Tuning a minibinder against a bacterial aspartyl protease

The target is an aspartyl protease family protein from Prevotellaceae, possibly one domain of it. The site spans strands near its N-terminus and neighbouring loops, mixing aromatic and charged side chains. All structures and outcomes here are computed, and nothing has been measured.

Target sequence: MESKALFSITFREPVRQLFSYVNIIHPITGQAKKIIALWDTGCTTSVITAPLAQELQLTQKDLSTFRGLGTVQQRPTYNLLLQFQKNIPAVPLHVVETDFIENEIDMLIGMDLIIQGDFHITGKDGNISFSFDYKGYQYPVLSTT

Starting binder, 63 residues: MKRTRTRLVAAEYLSKNEDGSLSIAKQLFRGARNVRVLSARRVDSDDDDEEFYYVTVEYEPAV

Predicted structure:
């Protein structure tokens, strides 16, 4: 409740991709790994790579999406904890597996997470800053059901 | 044949060579060969524990 929730990053140039390092934490074992994520508002569901899911031994959650139900539905899903910085509490996230993300990126952070907080991008004097303030701590999902 | 790519890199994955050039940890570019750091530019973060760089590399795609 009293801990830091907002993080921010400022690039000193007009970058066109919003990267951040984050920690992925196994929700049961607590095993953690620092990985690089790309924030992608064009992605409706957050995604991780299969090698990352395997390395952390994440437990496949959703069986109904894995049995040929249209589109690219043959992919496992997982629950994980995502920590933006060491002093920010981790947040739960449900992600879909993919085989590969370009540029050796480990994760895409999509609108499923972005809409759960305040996401800001500011361009000023050739700098690009972005910040995220997760609001799920204040409005638990259970209260909206 | 050779391509460039720019991405965020935590300082722990960068090292300085004897000639003053920079090297980047190979695990960050497993799908590439002959990775060469062209520049590393500091990024401001409110993370007290880490330094980050915006790094441009030249590389060849893996066959």
């Amino acid at each position: 409740m009293e801990s830091k929730a907002l993080f921010s990053i400022t690039f000193r140039e007009p970058v066109r991709q919003l990267f951040s390092y984050v920690n992925i934490i196994h929700p049961i074992t607590g095993q953690a790994k620092k990985i690089i994520a790309l924030w992608d508002t064009g992605c409706t569901t957050s995604v991780i790579t299969a090698p990352l899911a395997q390395e952390l031994q994440l437990t496949q959650k959703d069986l109904s999406t894995f049995r040929g139900l249209g589109t690219v539905q043959q992919r496992p899903t997982y629950n994980l904890l995502l920590q933006f910085q060491k002093n920010i509490p981790a947040v739960p996230l449900h992600v879909v597996e993919t085989d590969f993300i370009e540029n050796e990126i480990d994760m895409l952070i999509g609108m499923d997470l972005i809409i759960q907080g305040d996401f800001h991008i500011t361009g000023k004097d050739g700098n690009i800053s972005f910040s995220f303030d997760y609001k799920g701590y204040q409005y638990p999902v259970l209260s909206t059901t | 044949m050779k391509r460039t790519r720019t991405r965020l890199v935590a300082a722990e994955y960068l090292s300085k060579n004897e000639d003053g050039s920079l090297s980047i940890a190979k695990q960050l570019f497993r799908g590439a060969r002959n990775v060469r750091v062209l520049s590393a530019r500091r990024v401001d973060s409110d993370d007290d524990d880490e330094e980050f760089y915006y790094v441009t590399v030249e590389y060849e795609p893996a066959v």

Each candidate makes one or two swaps in the parent, the best binder so far. Residues belong to the binder unless marked as the target's.

Q: Does swapping Asp46 to Ser improve the fit to the target?

A: Yes, predicted binding improves, and this becomes the parent. In this loop, Ser gives up Asp's salt bridge to target Lys4 but keeps the backbone pairing with target Ser8 and a hydrogen bond to target Gln85. It adds a bond to the backbone of target Leu6, while Asp47 gains one to target Gln85. A compact polar group seems to matter more here than charge.

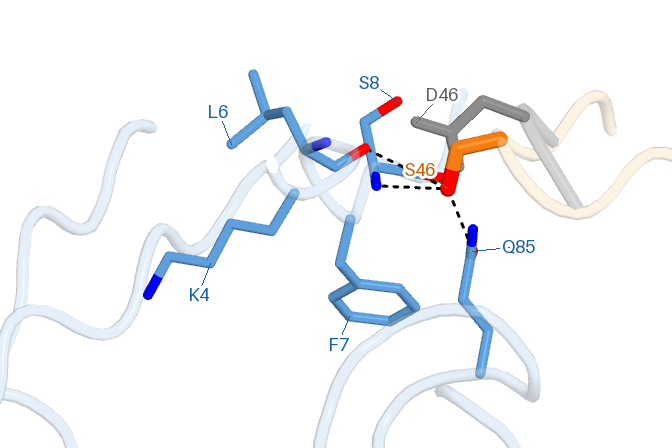
Asp46 to Ser, old side chain gray and new orange, with target Lys4, Leu6, Phe7, Ser8 and Gln85 in blue. Here and below, any dashes link polar atoms that lie close in one sampled model; a bond that most other predictions lack is treated as absent in the text.

Q: Would Phe29 to Ile with Asp47 to Phe likely compromise the binder's hold?

A: Yes, the predicted hold weakens. Loop position 29 only grazes target Glu104 either way. Phe47 adds packing against target Phe7 and Ile9 but loses the backbone hydrogen bond to target Gln85. That may be a poor trade, though either swap could be responsible.

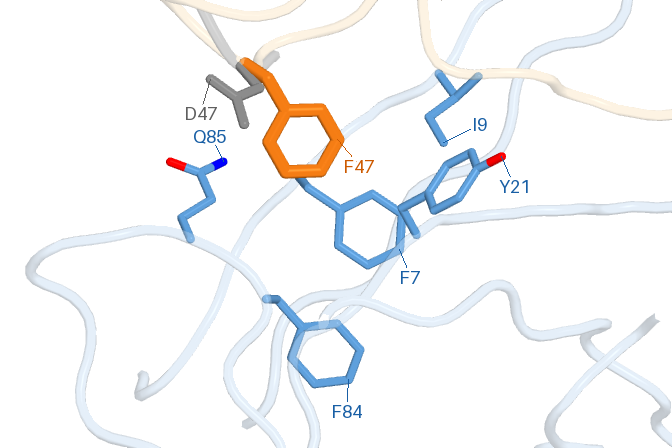
Asp47 to Phe, with target Phe7, Ile9 and Gln85.

Q: If we skip Leu8 to Pro, do we miss a better binder?

A: No, predicted binding declines. Leu8, in the first strand, lies against target Phe19, Ser20 and Tyr21, and its backbone hydrogen bonds to that tyrosine. Proline, which has no backbone NH, loses this bond and rests on target Phe19 and Ile36. Neighbouring Arg7 also loses contacts, suggesting that the strand sits less well.

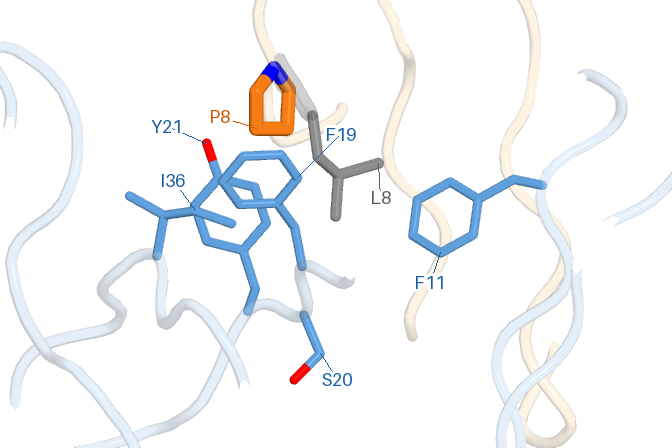
Leu8 to Pro, with target Phe19, Ser20, Tyr21 and Ile36.

Q: Does Arg30 to Gln with Arg42 to Met gain or lose affinity?

A: Neither, as predicted affinity is about the same, so the parent stays. Loop residue 30 skims target Glu104 before and after, and Met42, in the fourth strand, leans on target Arg12 just as Arg did. Neither positive charge appears essential in this parent.

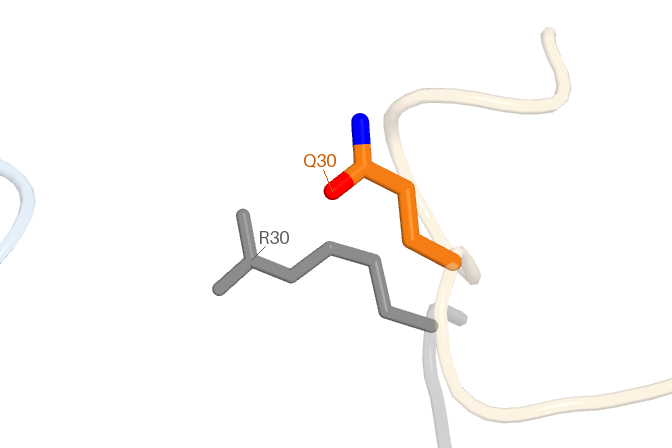
Arg30 to Gln, with no target residue close enough to be drawn.

Q: How does Ser46 to Gln stack up against the parent?

A: Far behind it in predicted binding. Gln loses the hydrogen bonds to target Leu6, Ser8 and Gln85, including the backbone pairing, and hardly reaches those residues. Both Ser and Asp maintain that pairing, so the longer side chain probably keeps the loop from settling against the target.

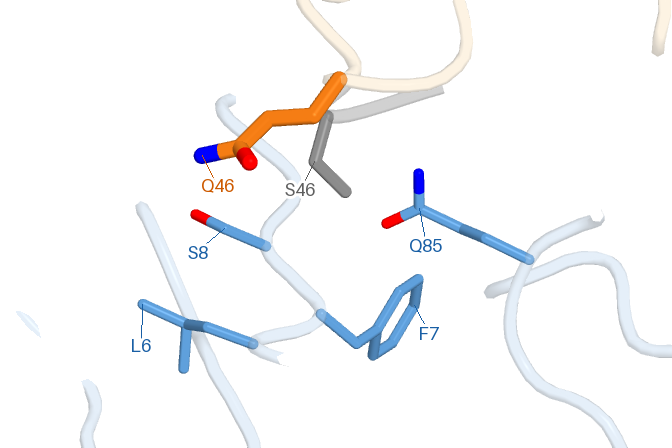
Ser46 to Gln, with target Leu6, Phe7, Ser8 and Gln85.

Q: Does Leu28 to Phe make the surfaces more complementary?

A: No, predicted binding worsens. Leu28 sits in a loop just brushing target Glu104, and the larger ring adds only a glancing touch on target Tyr21. Meanwhile Arg7 and Tyr13 lose their contacts with that tyrosine. The extra bulk may disturb better interactions nearby.

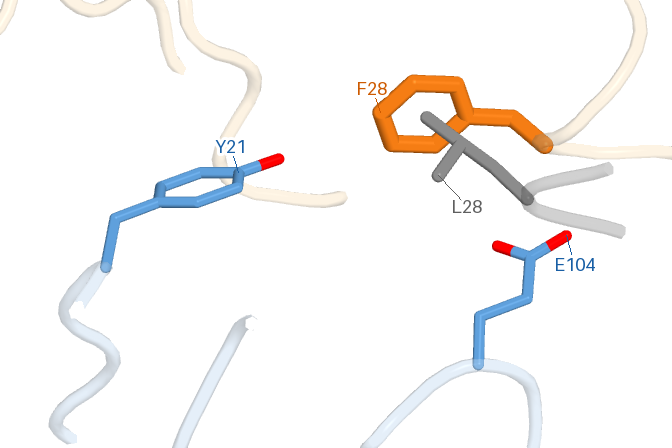
Leu28 to Phe, with target Tyr21 and Glu104.

Q: Would Gly31 to Tyr with Arg41 to Ser loosen the binder's grip?

A: Yes, a looser grip is predicted. Loop position 31 stays only lightly in touch with target Glu104. In the fourth strand, Arg41 packs against target Glu13 and forms a salt bridge with it, whereas Ser offers just a hydrogen bond. Losing the charge pair is the likelier cause.

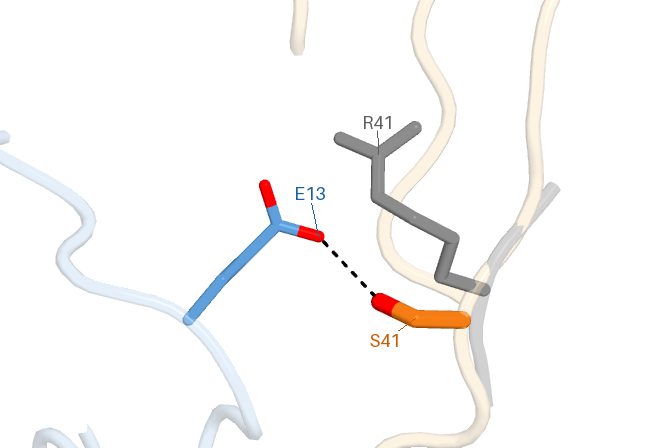
Arg41 to Ser, with target Glu13.

Q: Would passing over Leu28 to Val with Arg42 to Pro cost us a better binder?

A: Yes, it is predicted to bind better, and both swaps carry forward. Val28 grazes target Glu104 as Leu did, Pro42 has less contact with target Arg12 than Arg had, and Leu8 gains packing against target Ile36. These contacts explain little. Proline might stiffen the strand's end, but neither swap is tested alone against this parent.

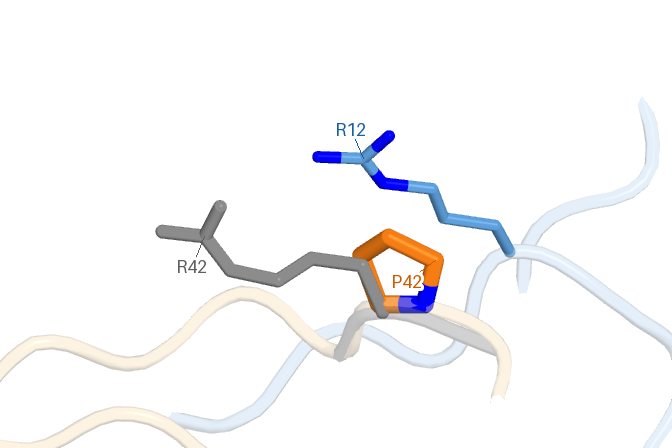
Arg42 to Pro, with target Arg12.

Q: Is affinity gained or lost with Val28 to Leu and Ser46 to Asp?

A: Predicted affinity is lost. Both swaps restore starting residues. Leu28 remains peripheral, while Asp46 recovers the salt bridge to target Lys4 and gives up the bond to target Leu6. Contacts from Leu8 to target Ile36 and from Asp47's backbone to target Gln85 also disappear. This fits the earlier preference for Ser46, although Leu28 may contribute.

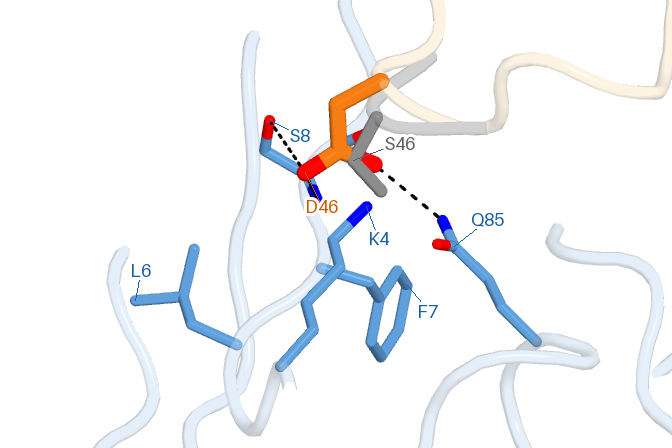
Ser46 to Asp, with target Lys4, Leu6, Phe7, Ser8 and Gln85.

Q: Where does Leu8 to Phe with Asp44 to Glu stand against the parent?

A: Behind it in predicted binding. Phe8 extends Leu's packing to target Phe11, and loop residue Glu44 preserves Asp's backbone pairing with target Thr10 and salt bridge to target Arg12. However, Arg7 loses target Phe19 and Tyr21. The ring may crowd its neighbour, though the swaps cannot be separated.

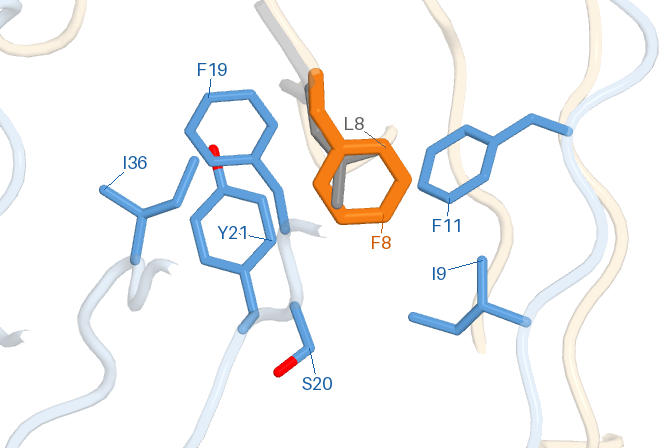
Leu8 to Phe, with target Phe11, Phe19, Tyr21 and Ile36.

Q: Do Arg7 to His and Arg41 to Lys improve the interface?

A: No, predicted binding is far worse. In the first strand, His7 still lies against target Phe19 and Ile36, but trades Arg's hydrogen bonds to target Tyr21 and Glu104 for one to the backbone of target Asn103. Lys41 keeps the salt bridge to target Glu13 without the packing. Arginine's reach and broad, flat tip may matter at either position.

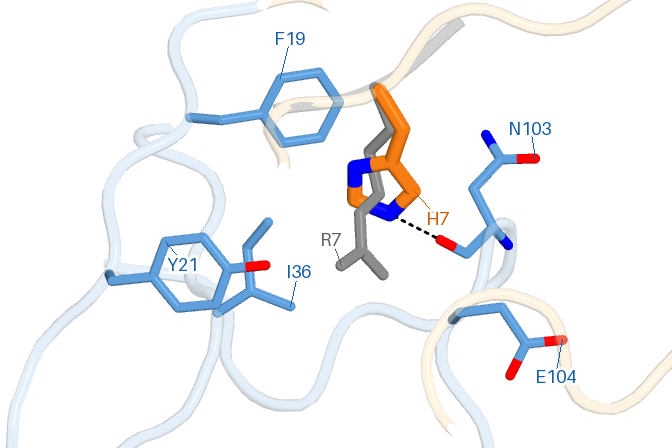
Arg7 to His, with target Phe19, Tyr21, Ile36, Asn103 and Glu104.

Q: Would Arg7 to Trp with Leu8 to Val put the binder's hold at risk?

A: Yes, the predicted hold is weaker, and the binder shifts position. Of their former partners, Trp7 retains only target Asn103 and Val8 only target Phe19. The backbone bond to target Tyr21 passes from Ala10 to Ala11, and Glu12 loses its salt bridge to target Lys34. The original pair seems to help keep this strand aligned.

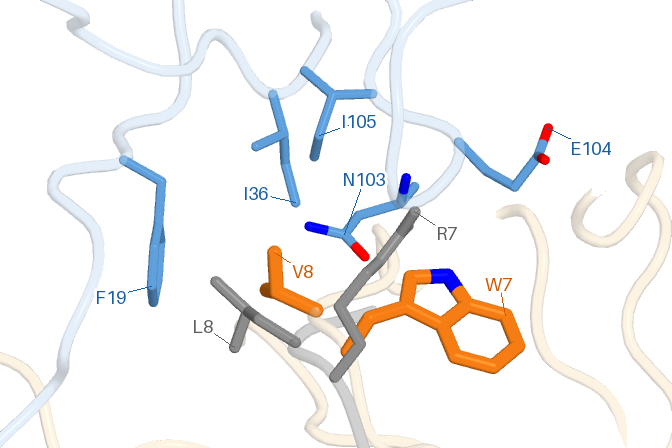
Arg7 to Trp and Leu8 to Val, with the old binder laid onto the new pose beside target Phe19, Ile36 and Asn103.

Q: If we leave out Arg30 to Lys with Gly31 to Tyr, do we miss a better binder?

A: Yes, predicted binding improves, making this the new parent. Both loop positions keep the backbone hydrogen bonds they make to target Glu104 in the parent. Lys30 lacks Arg's salt bridge to that glutamate, but Tyr31 now packs against it. The ring may supply surface that glycine cannot, though the gain belongs to the pair.

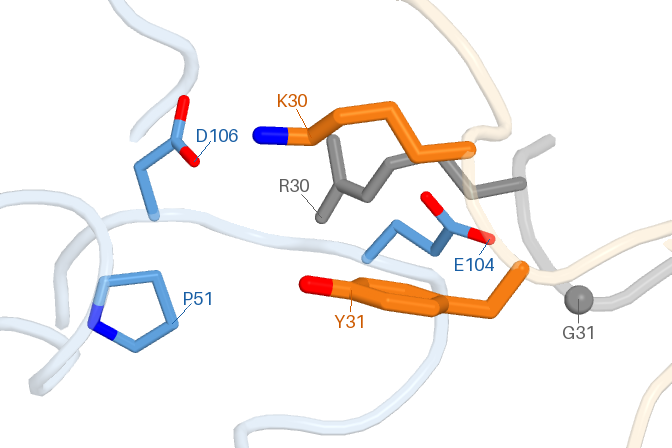
Arg30 to Lys and Gly31 to Tyr, with target Pro51, Glu104 and Asp106.

Q: Do Tyr31 to Lys and Arg41 to Glu raise or lower affinity?

A: They lower predicted affinity. Lys31 keeps Tyr's contacts with target Glu104, although Arg5 and Arg7 lose their bonds to it. Glu41 forfeits the salt bridge and scarcely meets target Glu13. Placing two acids together plausibly accounts for some of the decline.

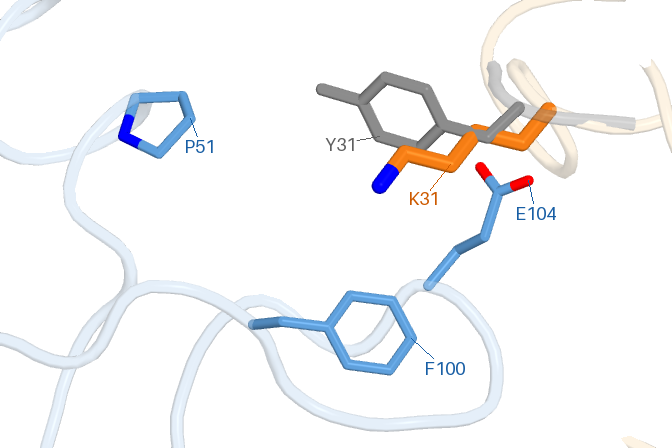
Tyr31 to Lys, with target Pro51, Phe100 and Glu104.

Q: How does Leu8 to Tyr with Tyr31 to Lys compare with the parent?

A: It trails in predicted binding. Tyr8 keeps Leu's contacts and also reaches target Ile9 and Phe11, yet Arg7 loses target Phe19 and Tyr21, echoing the Phe8 candidate. Lys31 retains its backbone bond to target Glu104 but lacks Tyr's packing. Either change could outweigh the added surface.

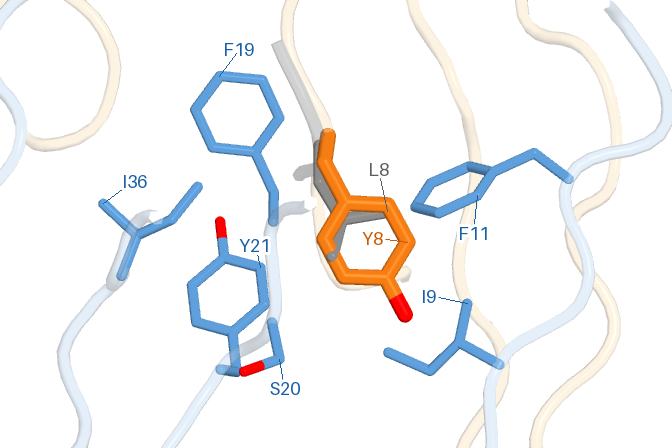
Leu8 to Tyr, with target Ile9, Phe11, Phe19 and Tyr21.

Q: Do Leu8 to Phe and Lys30 to Glu give a better fit?

A: No, predicted binding falls sharply. Phe8 reaches target Phe11 but loses the backbone bond to target Tyr21. Glu30 loses the bond to target Glu104 and has no stable partner, while Arg5 and Thr6 let go of target Asn103. Repulsion between the glutamates may compound a poor fit at position 8.

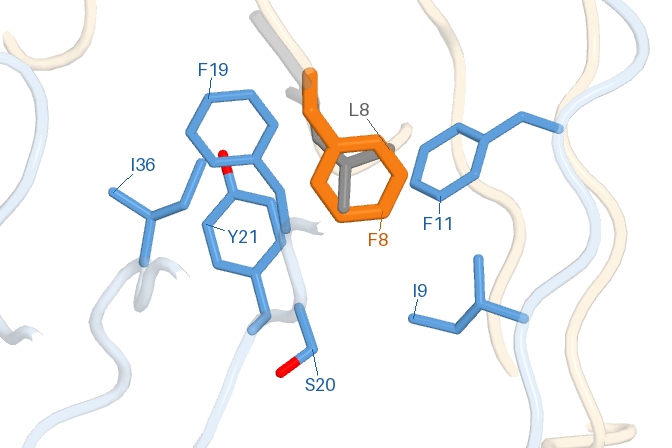
Leu8 to Phe, with target Phe11, Phe19, Ser20 and Tyr21.

Q: Would Pro42 to Gln with Tyr54 to His weaken the binder's hold?

A: Yes, the predicted hold is much weaker. Position 42 only brushes target Arg12 either way. Tyr54, in the fifth strand, covers target Phe11, Glu13, Val15 and Phe19. The smaller, more polar His adds a hydrogen bond to target Glu13 but no longer reaches the valine or Phe19. Lost hydrophobic packing is a likely cause, though removing proline may also count.

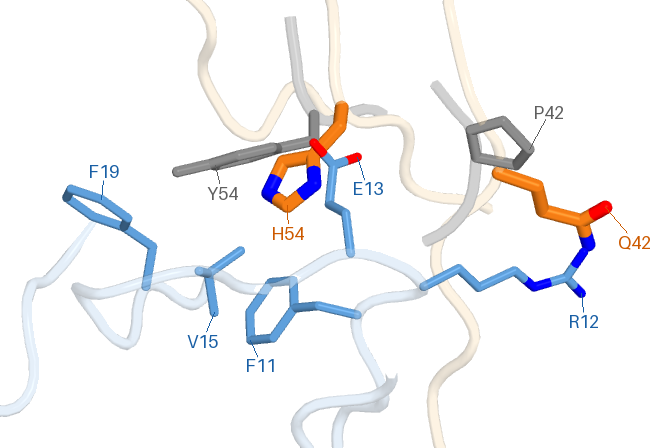
Tyr54 to His with Pro42 to Gln, beside target Phe11, Arg12, Glu13, Val15 and Phe19.

Q: If we set aside Arg41 to Phe, do we lose a better binder?

A: No, predicted binding declines. Phe still packs against target Glu13 but cannot form Arg's salt bridge. With no other swap involved, this is the clearest suggestion that packing alone is not enough here.

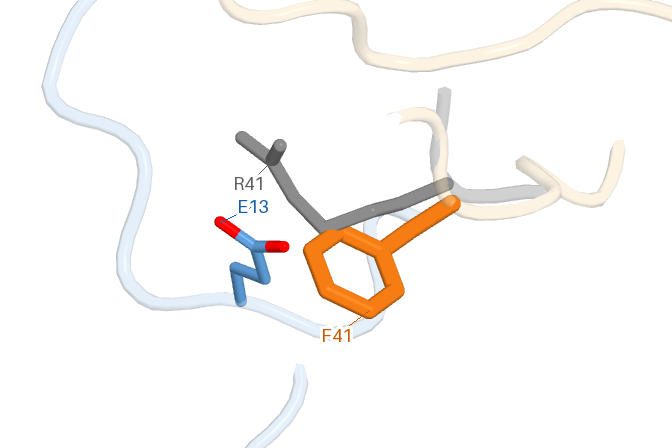
Arg41 to Phe, with target Glu13.

The best design overall carries Leu28 to Val, Arg30 to Lys, Gly31 to Tyr, Arg42 to Pro and Asp46 to Ser. It is predicted to bind far better than the starting binder, and its modelled interface is confident.

Final binder: MKRTRTRLVAAEYLSKNEDGSLSIAKQVFKYARNVRVLSARPVDSSDDDEEFYYVTVEYEPAV

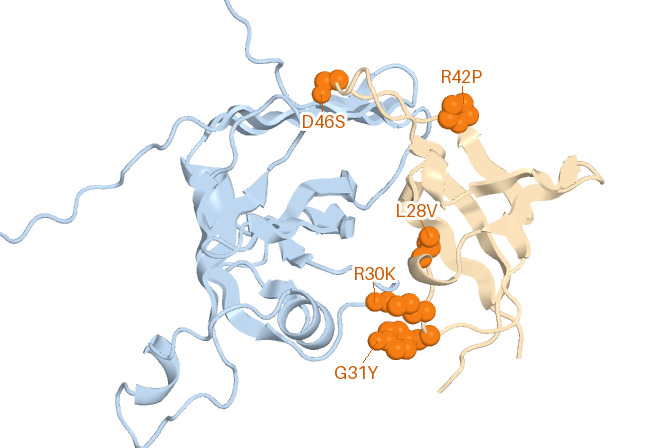
The final complex, with the target pale blue, the binder pale orange and side chains that differ from the start as orange spheres.

So what does this target want? The predictions favor a first strand with Arg7 and Leu8 against target Phe19, Tyr21 and Ile36, and Tyr54 covering the patch around target Phe11 and Val15. They favor Arg41 for both charge and packing at target Glu13, and a small Ser46 that preserves backbone pairing with target Ser8. Lys30 with Tyr31 suits target Glu104, and Val28 with Pro42 helps at the margins, though each is supported only as a pair. Salt bridges from Asp44 to target Arg12, and from Glu12 and Glu50 to target Lys34, persist with their importance untested.

The predictions argue against proline at 8, glutamine at 46 and phenylalanine at 28 or 41. With less certainty, since these come from paired swaps, they also discourage aromatic rings at 7 or 8, histidine at 54, and acids facing the target's glutamates. Added packing tends not to pay when it costs neighbouring hydrogen bonds.